Engineer: The target is an antibiotic biosynthesis monooxygenase from Chlorobiales: MIIRLVKMSFQPQESTRFLSLYKQVHPKILSFPGCVSVELLHEVHDEHAYTTYSLWQNNDALEAYRQSDFFKATWTEVRKMLRSKTLAISYRKVEI

The starting antibody Fv, with VH and VL each numbered sequentially, is: VH: EVQLVESGAEVKKPGASVKVSCKASGYTFTGYLMTWVRQAPGQGLEWMGWINPQRGITNYAQRLQGRVTMTTDTSTSTAYMELRSLRSDDTAVYYCARQGVSAGSGFYDGLEPWGQGTLVTVSS VL: DIQMTQSPSSLSASVGDRVTITCRASQSVIFLLNWYQQKPGKAPKLLISAATTLQSGVPSRFSGSGSGTDFTLTISSLQPDDFATYYCQQSFVTPETFGQGTKLEIK

Structure prediction before any mutation:
């Protein structure tokens, strides 16, 4: 199980446009083979910062998504809306 | 060889239901979406929806929402499309098609291959 | 829903001609645009994905171009086997709509 976090900081005028885009694309992201879940988190103290929180069965599934034409196209649009460079990190859960 | 083989032609009356099957072979069934497209006689292609066979997640065209159900049986690698409350304007050839990402550097969402099509005729 | 409009609806051309078919989206589909060829009584065949990517086994005389809302399918030297109806389709957002089709007749 891979946990993927992508923090995005938006230009103030672009946040509503991003939310509209995310709503349209979310069902297709969730449909990718090996995708377990996709959620959008709003940062508590930054009105224009959002994080996608996604779960993937394994790194191969995440990488197949990231190499898809769908991801490349949507990211081309999203990066125009950002005010700063994204932070994207993948994790494995530590089992205790 | 990747193949999609659909069930045979059907004749239905208005108000009935139809369930078309699409048997897949030659690839990992749960690794791709299955998409349904219909074509009325002499008309263009109409996207109906897709199903993720791994999780059963679906997305339907809004004009068909409430009348269409897409399902899969992963043990037989078979997809199903059921259309209820049939009307004469549902007369069409119904295609299944695989949708997914090809390996390597060229990931894409195109539909290939397609089933041979199933003619559904709705007449009184 | 994103409307896909093809031009022309039909055309006639001679073997050896250069043929262009256009597809216009009502909203940007970025480059998530596919082209299909359909012959009478047959299922469609994927020619081009992602606006420009030629599918395996498709002759190199076929090419795609464009981005955003305006896309073009080009056949550089028309062959008799190219008599068909051609469809564009956007795969950016659901419903993943098709153009109305362009019927290509060979003189």
């Amino acid at each position: 199980m891979i946990i993927r976090l992508v923090k995005m900081s938006f230009q103030p005028q672009e946040s509503t446009r991003f939310l509209s885009l995310y709503k349209q694309v979310h069902p297709k992201i969730l449909s990718f083979p090996g995708c377990v879940s996709v959620e959008l988190l709003h940062e508590v103290h930054d009105e224009h910062a959002y994080t996608t929180y996604s779960l993937w069965q394994n790194n191969d599934a995440l990488e197949a998504y990231r190499q898809s034409d769908f991801f490349k196209a949507t990211w081309t649009e999203v990066r125009k809306m950002l005010r700063s460079k994204t932070l994207a990190i993948s994790y494995r859960k530590v089992e205790i | 060889e990747v193949q999609l083989v659909e069930s045979g032609a059907e004749v239905k009356k208005p108000g009935a239901s139809v369930k078309v099957s699409c048997k897949a072979s030659g690839y990992t069934f749960t690794g791709y979406l299955m998409t349904w497209v219909r074509q009325a006689p002499g008309q263009g292609l109409e996207w109906m929806g897709w199903i993720n066979p791994q999780r059963g997640i679906t997305n339907y065209a809004q004009r068909l929402q409430g009348r269409v159900t897409m399902t899969t049986d992963t043990s037989t690698s078979t997809a199903y499309m059921e259309l209820r409350s049939l009307r004469s304007d549902d007369t069409a050839v119904y295609y299944c098609a695989r949708q997914g990402v090809s390996a390597g550097s060229g990931f894409y969402d195109g539909l290939e291959p397609w089933g041979q099509g199933t003619l559904v005729t709705v007449s009184s | 829903d994103i409307q896909m409009t093809q031009s022309p609806s039909s055309l006639s051309a001679s073997v050896g001609d250069r043929v262009t078919i256009t597809c216009r989206a009502s909203q940007s589909v970025i480059f998530l645009l596919n082209w299909y060829q359909q012959k009478p009584g047959k299922a469609p065949k994927l020619l081009i994905s992602a606006a420009t990517t030629l599918q395996s086994g498709v002759p190199s005389r076929f090419s795609g171009s464009g981005s955003g809302t305006d896309f073009t399918l080009t056949i550089s030297s028309l062959q008799p086997d190219d008599f068909a109806t051609y469809y564009c389709q956007q795969s950016f957002v659901t419903p993943e709509t098709f153009g109305q089709g362009t019927k290509l007749e060979i003189k």

Analyst: All structures and all effects on binding here are computed rather than measured.

Engineer: Does VH W50E + VL L32N leave binding intact?

Analyst: No, it severely impairs predicted binding. VH W50 lies against target P27, K28 and S31, and VL L32 against target D69, F70 and A73. The mutant cannot be placed reliably on the target. Making two hydrophobic contacts polar probably costs packing, though their effects cannot be separated.

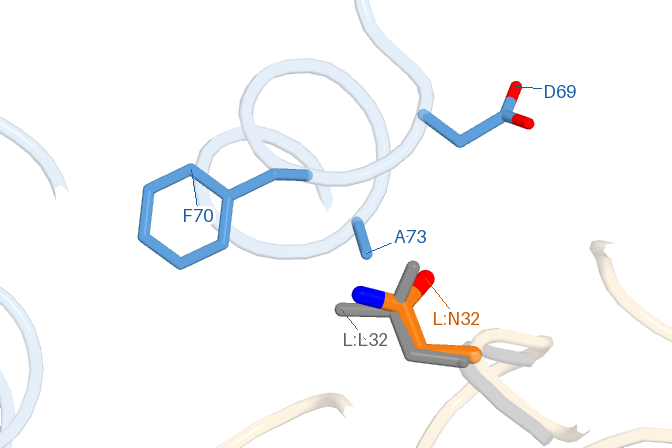
VL L32N beside target D69, F70 and A73, with the old side chain gray, the new one orange and target residues blue. Only one of the repeated predictions is pictured each time, with dashes for its possible hydrogen bonds; only those that persist from model to model count as bonds in the text.

Engineer: Is VH V101T + VH D109G + VL I30L + VL F92V a downgrade from the starting design?

Analyst: Yes, a large predicted downgrade, with no dependable binding geometry. Glycine cannot keep the salt bridge from VH D109 to target K28, and valine may fall short where VL F92 meets target L21 and T74. VL I30, against target A73 and E77, and VH V101, grazing target F32, also change, so the cause is uncertain.

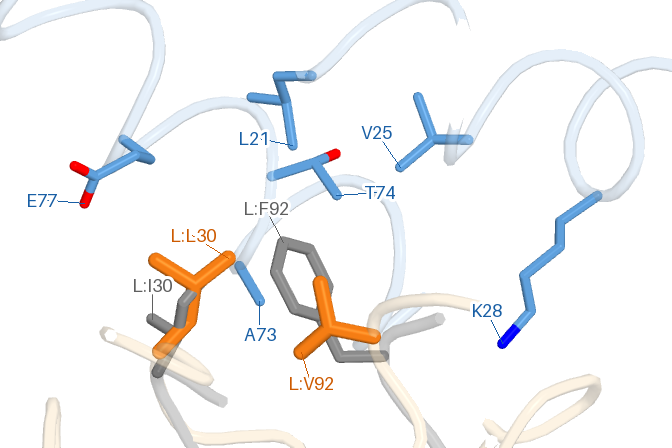
VL I30L + VL F92V with target L21, V25, K28, A73, T74 and E77.

Engineer: Weaker or stronger: the binder with VH T30V + VL L32H?

Analyst: Far weaker in the prediction, and its placement is again uncertain. VH T30 only brushes target P33, so I suspect VL L32H. Polar histidine may fit poorly where leucine covers target F70 and A73.

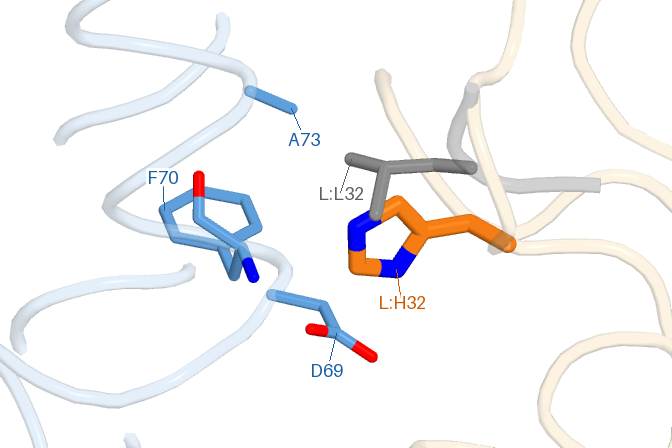
VL L32H with target D69, F70 and A73.

Engineer: Does VH F107I strengthen the hold on the target?

Analyst: No, predicted binding stays roughly where it was. VH F107 makes a backbone-to-backbone hydrogen bond with target D69, while isoleucine just grazes target A64 and S68. Neither the ring nor that bond appears essential. The starting design stays.

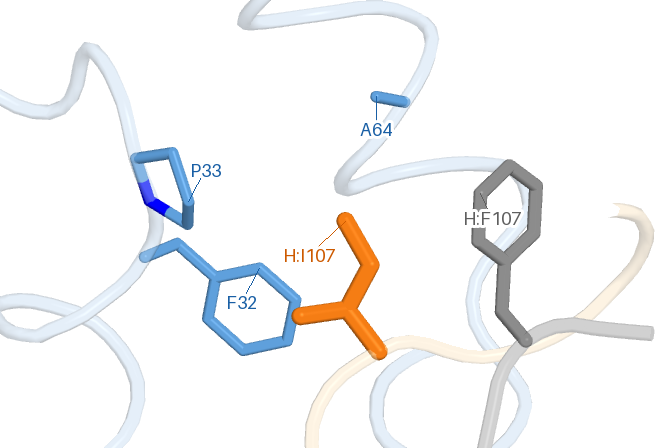
VH F107I near target F32, P33 and A64, with the old binder overlaid on the new pose.

Engineer: How would VH G31S + VH Y32F + VH L33G + VL E96I change the interaction?

Analyst: It likely wouldn't, by the prediction, so the mutant is set aside. VH position 33 stops packing against target S31, and all three VH replacements only skim target P33. The salt bridge from VL E96 to target K28 disappears, as does a hydrogen bond from VH R55 to the target V36 backbone. New contacts may compensate: VH N52 bonds to the target F32 backbone, and VH Q54 rests against target Q57.

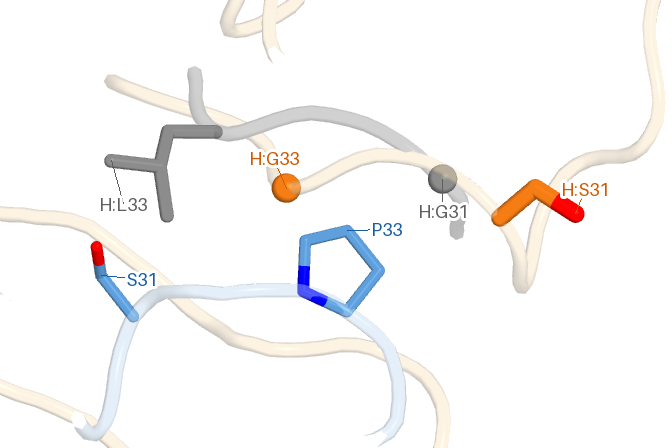
VH L33G + VH G31S with target S31 and P33.

Engineer: Does VL V93A leave binding intact?

Analyst: Yes, predicted binding is essentially untouched. Valine sits against target Q24, which the shorter alanine scarcely reaches, so that contact seems to contribute little. Valine stays.

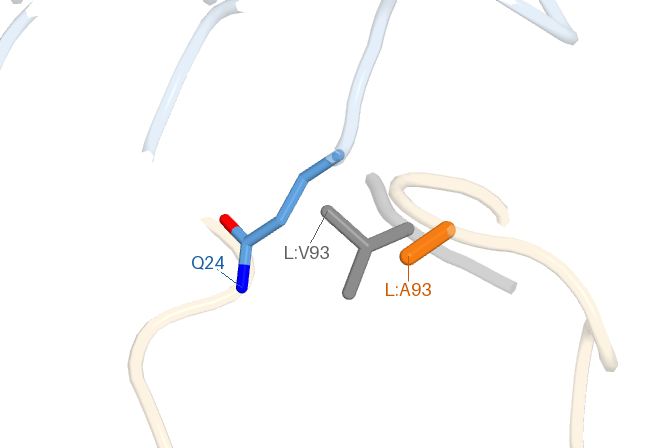
VL V93A beside target Q24.

Engineer: Should VH G31W + VH W50F + VH F107R + VH D109Q be considered a downgrade?

Analyst: No, a predicted upgrade, and it becomes the best design so far. VH F50 keeps tryptophan's contact with target S31 but loses P27 and K28. VH Q109 gives up the salt bridge to target K28. VH R107 loses the backbone bond and grazes target Q67 and D69, while VH W31, like glycine, only brushes target P33. VH Q54 gains packing against that proline, but the contacts do not clearly explain the improvement.

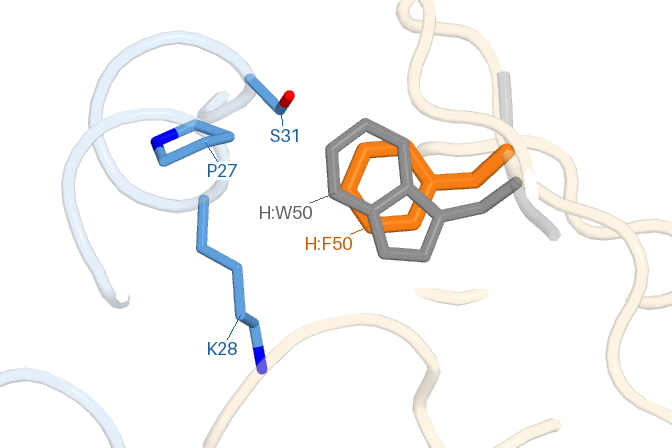
VH W50F with target P27, K28 and S31.

Engineer: Weaker or stronger: that design with VL S91D?

Analyst: Stronger, as modelled, and the replacement is carried forward. Both residues hydrogen-bond to target K28 through their backbone. Extra negative charge near the lysine plausibly helps, although no new salt bridge appears.

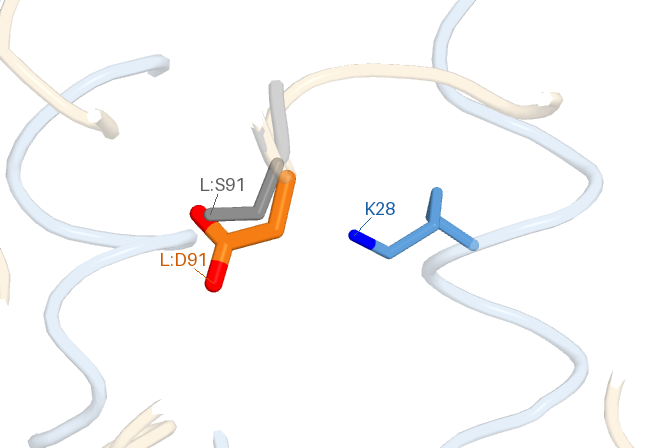
VL S91D beside target K28.

Engineer: Does VH Y108R + VL F92I tighten the hold?

Analyst: No, expected binding is about the same, and neither is kept. VH Y108 leans on target K28 and F32, whereas arginine just reaches target D69. VL F92 covers target L21, V25 and T74, whereas isoleucine skims target V25, K28 and F70. Gains elsewhere may offset this, including hydrogen bonds from VH R55 to the target C35 backbone and from VL Q27 to target Q24.

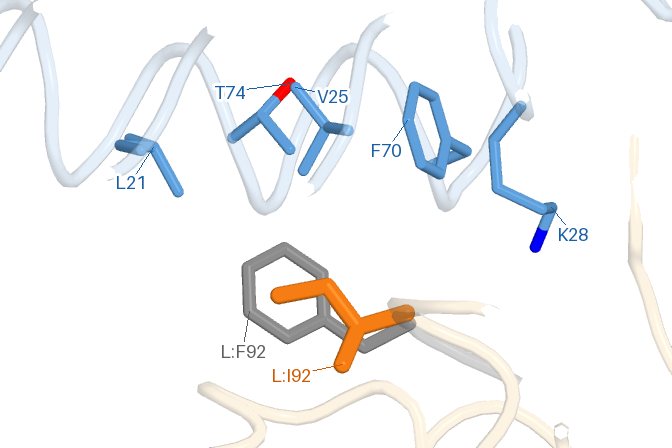
VL F92I with target L21, V25, K28, F70 and T74.

Engineer: How would VH L33F + VH Y108F change the interaction?

Analyst: It is predicted to weaken it greatly. VH L33 lightly touches target S31, while the larger phenylalanine presses against target S31, F32 and P33. VH F108 leaves target K28 and F32 for a glancing contact with D69, and VL F92 loses target T74. Added bulk at VH position 33 may disturb packing elsewhere, but the missing tyrosine hydroxyl could also matter.

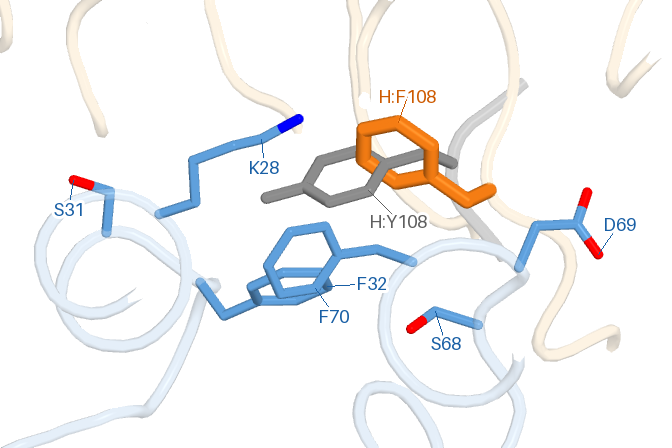
VH Y108F with target K28, S31, F32, S68, D69 and F70.

Engineer: Does VH I57L preserve binding?

Analyst: Yes, computed binding hardly moves, so isoleucine stays. It only grazes target L30, while leucine settles against target L30 and S31. VH L33 also gains packing with target S31, but VH F50 loses a contact it has by now with target K28, so the changes may cancel.

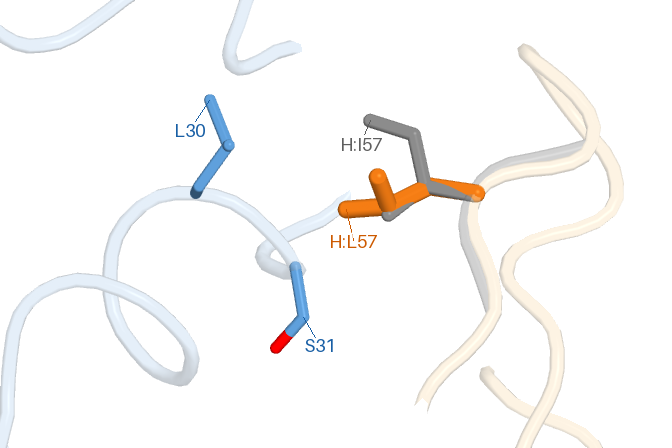
VH I57L with target L30 and S31.

Engineer: Is VL F92L + VL T94I a step down from the best design so far?

Analyst: No, a predicted step up, and both are kept. VL L92 retains target V25 but releases L21 and T74. VL I94 adds target P27 to threonine's contact with K28. Meanwhile VH L33 gains target P33, and VH F50 loses target K28. Isoleucine plausibly suits the proline ring and the lysine's hydrocarbon stem, though neither replacement is tested alone.

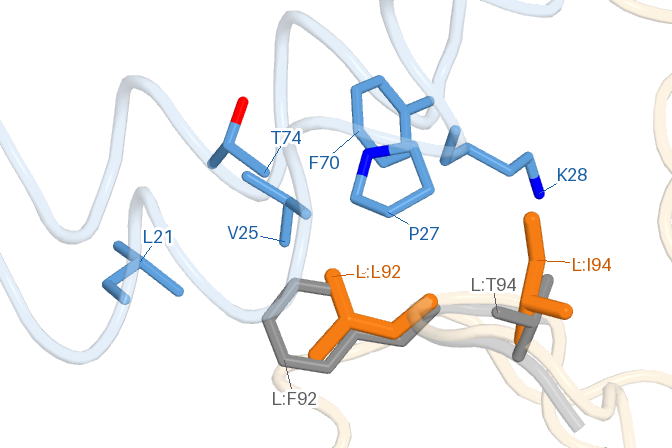
VL F92L + VL T94I with target L21, V25, P27, K28, F70 and T74.

Engineer: Weaker or stronger with VH Q99D + VL I30V?

Analyst: Weaker, by the prediction. VH Q99 brushes target K28, but aspartate finds no lasting partner, and an unpaired charge may be costly. Valine keeps the contacts of VL I30 with target A73 and E77, though it may fill the space less well.

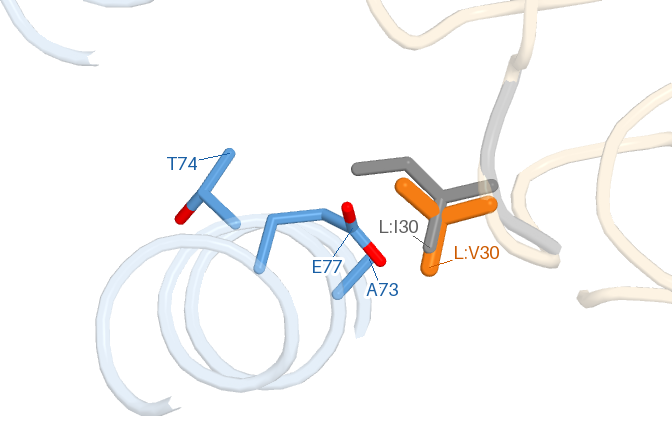
VL I30V with target A73, T74 and E77.

Engineer: Does VH Y32V + VH L33F strengthen the hold?

Analyst: No, modelled binding gets much weaker. VH position 32 skims target P33 either way. VH L33 rests on that proline, while phenylalanine spreads across target S31, F32 and P33, and VH Q54 loses its packing there. Both mutants containing VH L33F fare badly, which suggests crowding despite the added contacts.

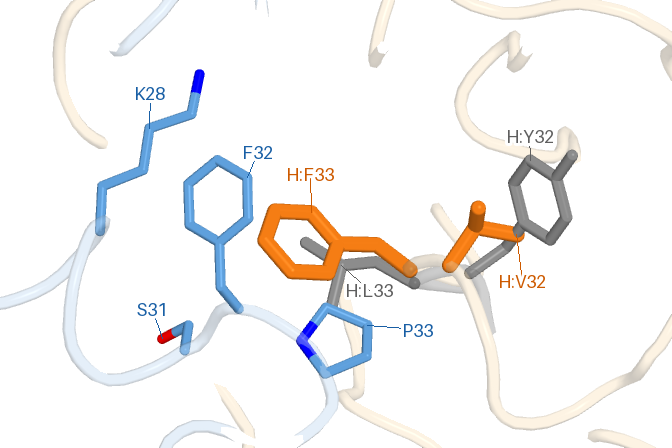
VH L33F + VH Y32V with target K28, S31, F32 and P33.

Engineer: How would VH F50P + VH N52R + VH I57V + VL L32I affect the interaction?

Analyst: It would weaken it sharply, as computed. VH N52 hydrogen-bonds to the backbone of target S31 and F32; the longer arginine bonds to that of target L30 and C35 instead. VH positions 50 and 57 lose target S31 and L30 respectively, and VH Q54 loses target P33 and G34. VL I32 keeps leucine's contacts, so the VH replacements seem likelier causes.

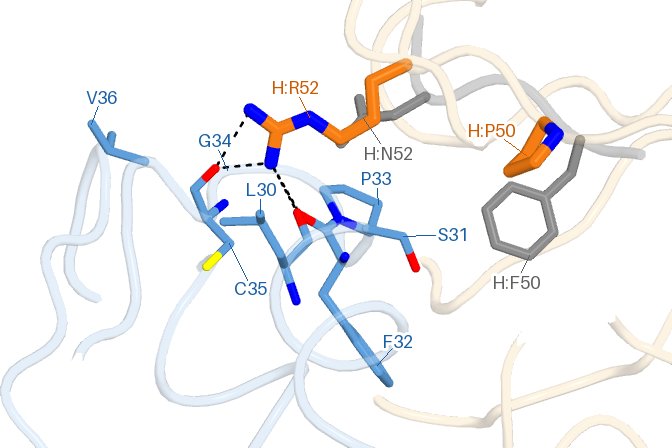
VH N52R + VH F50P with target L30 through V36.

Engineer: Does VH Y32E leave binding intact?

Analyst: Yes, essentially unchanged in the prediction, and it is not adopted. Both side chains hardly reach target P33, suggesting a tolerant position at the edge of the interface.

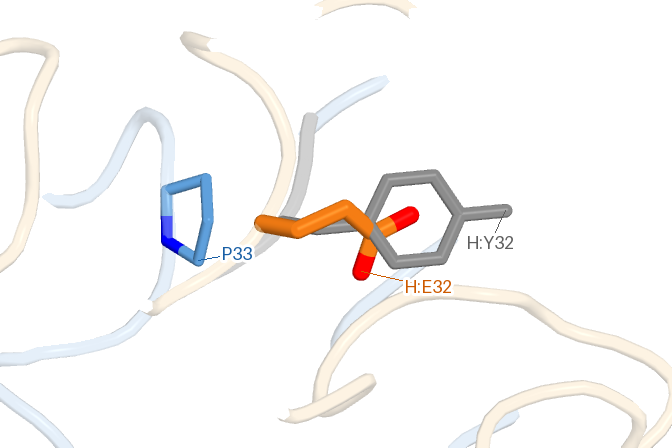
VH Y32E beside target P33.

Engineer: Should VH N52L + VH R55L + VL F31A + VL I94Q count as a downgrade?

Analyst: Yes, a large predicted one. VH L52 touches target P33, but its side chain cannot make asparagine's hydrogen bonds. VH L55 loses arginine's packing against target V36, VL A31 no longer reaches target K72 and A73, and VL Q94 only skims target P27, K28 and S31. Any of these losses could contribute.

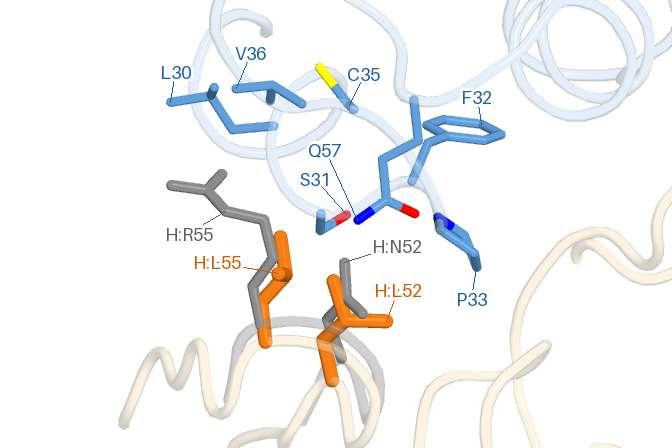
VH N52L + VH R55L with target L30, S31, F32, P33, C35, V36 and Q57.

Engineer: Weaker or stronger: VH P53I + VH Q54L + VH Q109T + VL I30S?

Analyst: Much weaker, as predicted, and the binder shifts on the target. VH position 54 loses target P33 and its hydrogen bond to the G34 backbone, VH position 109 loses packing against target D69, and VH N52 loses its bond to target S31. VH position 53 has no stable contact either way, and VL S30 still meets target A73 and E77. A loosened grip on the target loop may be responsible.

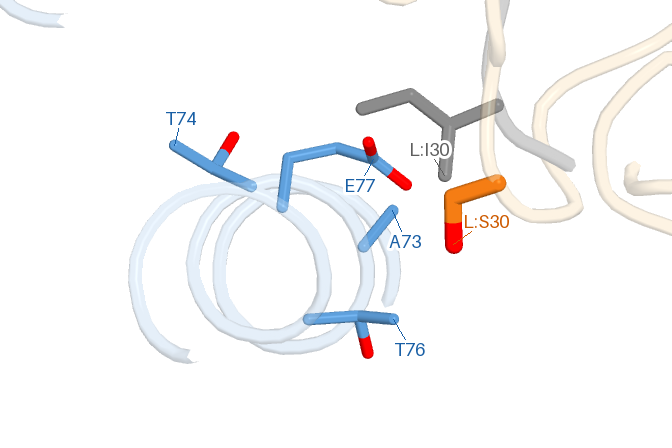
VL I30S with target A73, T74, T76 and E77.

Engineer: Which design is best overall?

Analyst: The one carrying VH G31W + VH W50F + VH F107R + VH D109Q + VL S91D + VL F92L + VL T94I. It is predicted to bind far better than the start, with a confidently modelled interface.

Its sequence is: VH: EVQLVESGAEVKKPGASVKVSCKASGYTFTWYLMTWVRQAPGQGLEWMGFINPQRGITNYAQRLQGRVTMTTDTSTSTAYMELRSLRSDDTAVYYCARQGVSAGSGRYQGLEPWGQGTLVTVSS VL: DIQMTQSPSSLSASVGDRVTITCRASQSVIFLLNWYQQKPGKAPKLLISAATTLQSGVPSRFSGSGSGTDFTLTISSLQPDDFATYYCQQDLVIPETFGQGTKLEIK

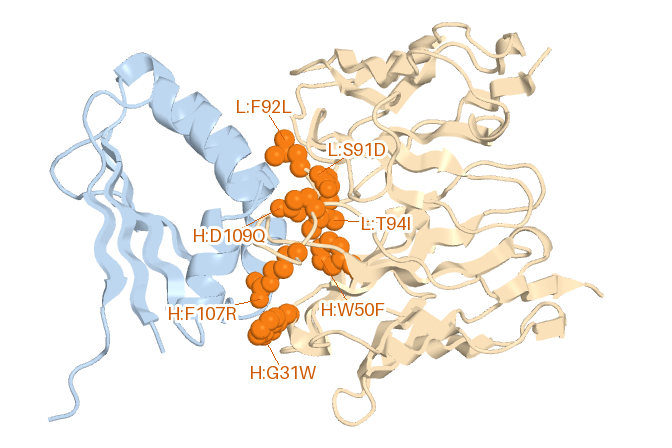
The final complex, with the target pale blue, the binder pale orange and side chains that differ from the start as orange spheres.

Engineer: What does this target want from a binder?

Analyst: The predictions favor polar amides at VH N52 and Q54, hydrogen-bonding to the backbone of target S31, F32 and G34, with VH L33, F50 and R55 packing alongside. They favor hydrophobic VL I30, F31 and L32 against the target helix around A73. Around target K28, they favor acidic VL D91 and nonpolar VL L92 and I94. VL E96 supplies a salt bridge there, although one mutant tolerates its loss. VH positions 32 and 107 and VL position 93 appear more forgiving.

The predictions argue against phenylalanine at VH position 33, polar residues at VL position 32, and replacing the amides at VH positions 52 and 54. Those cautions are inferences from combined replacements; only VL S91D shows a predicted gain on its own.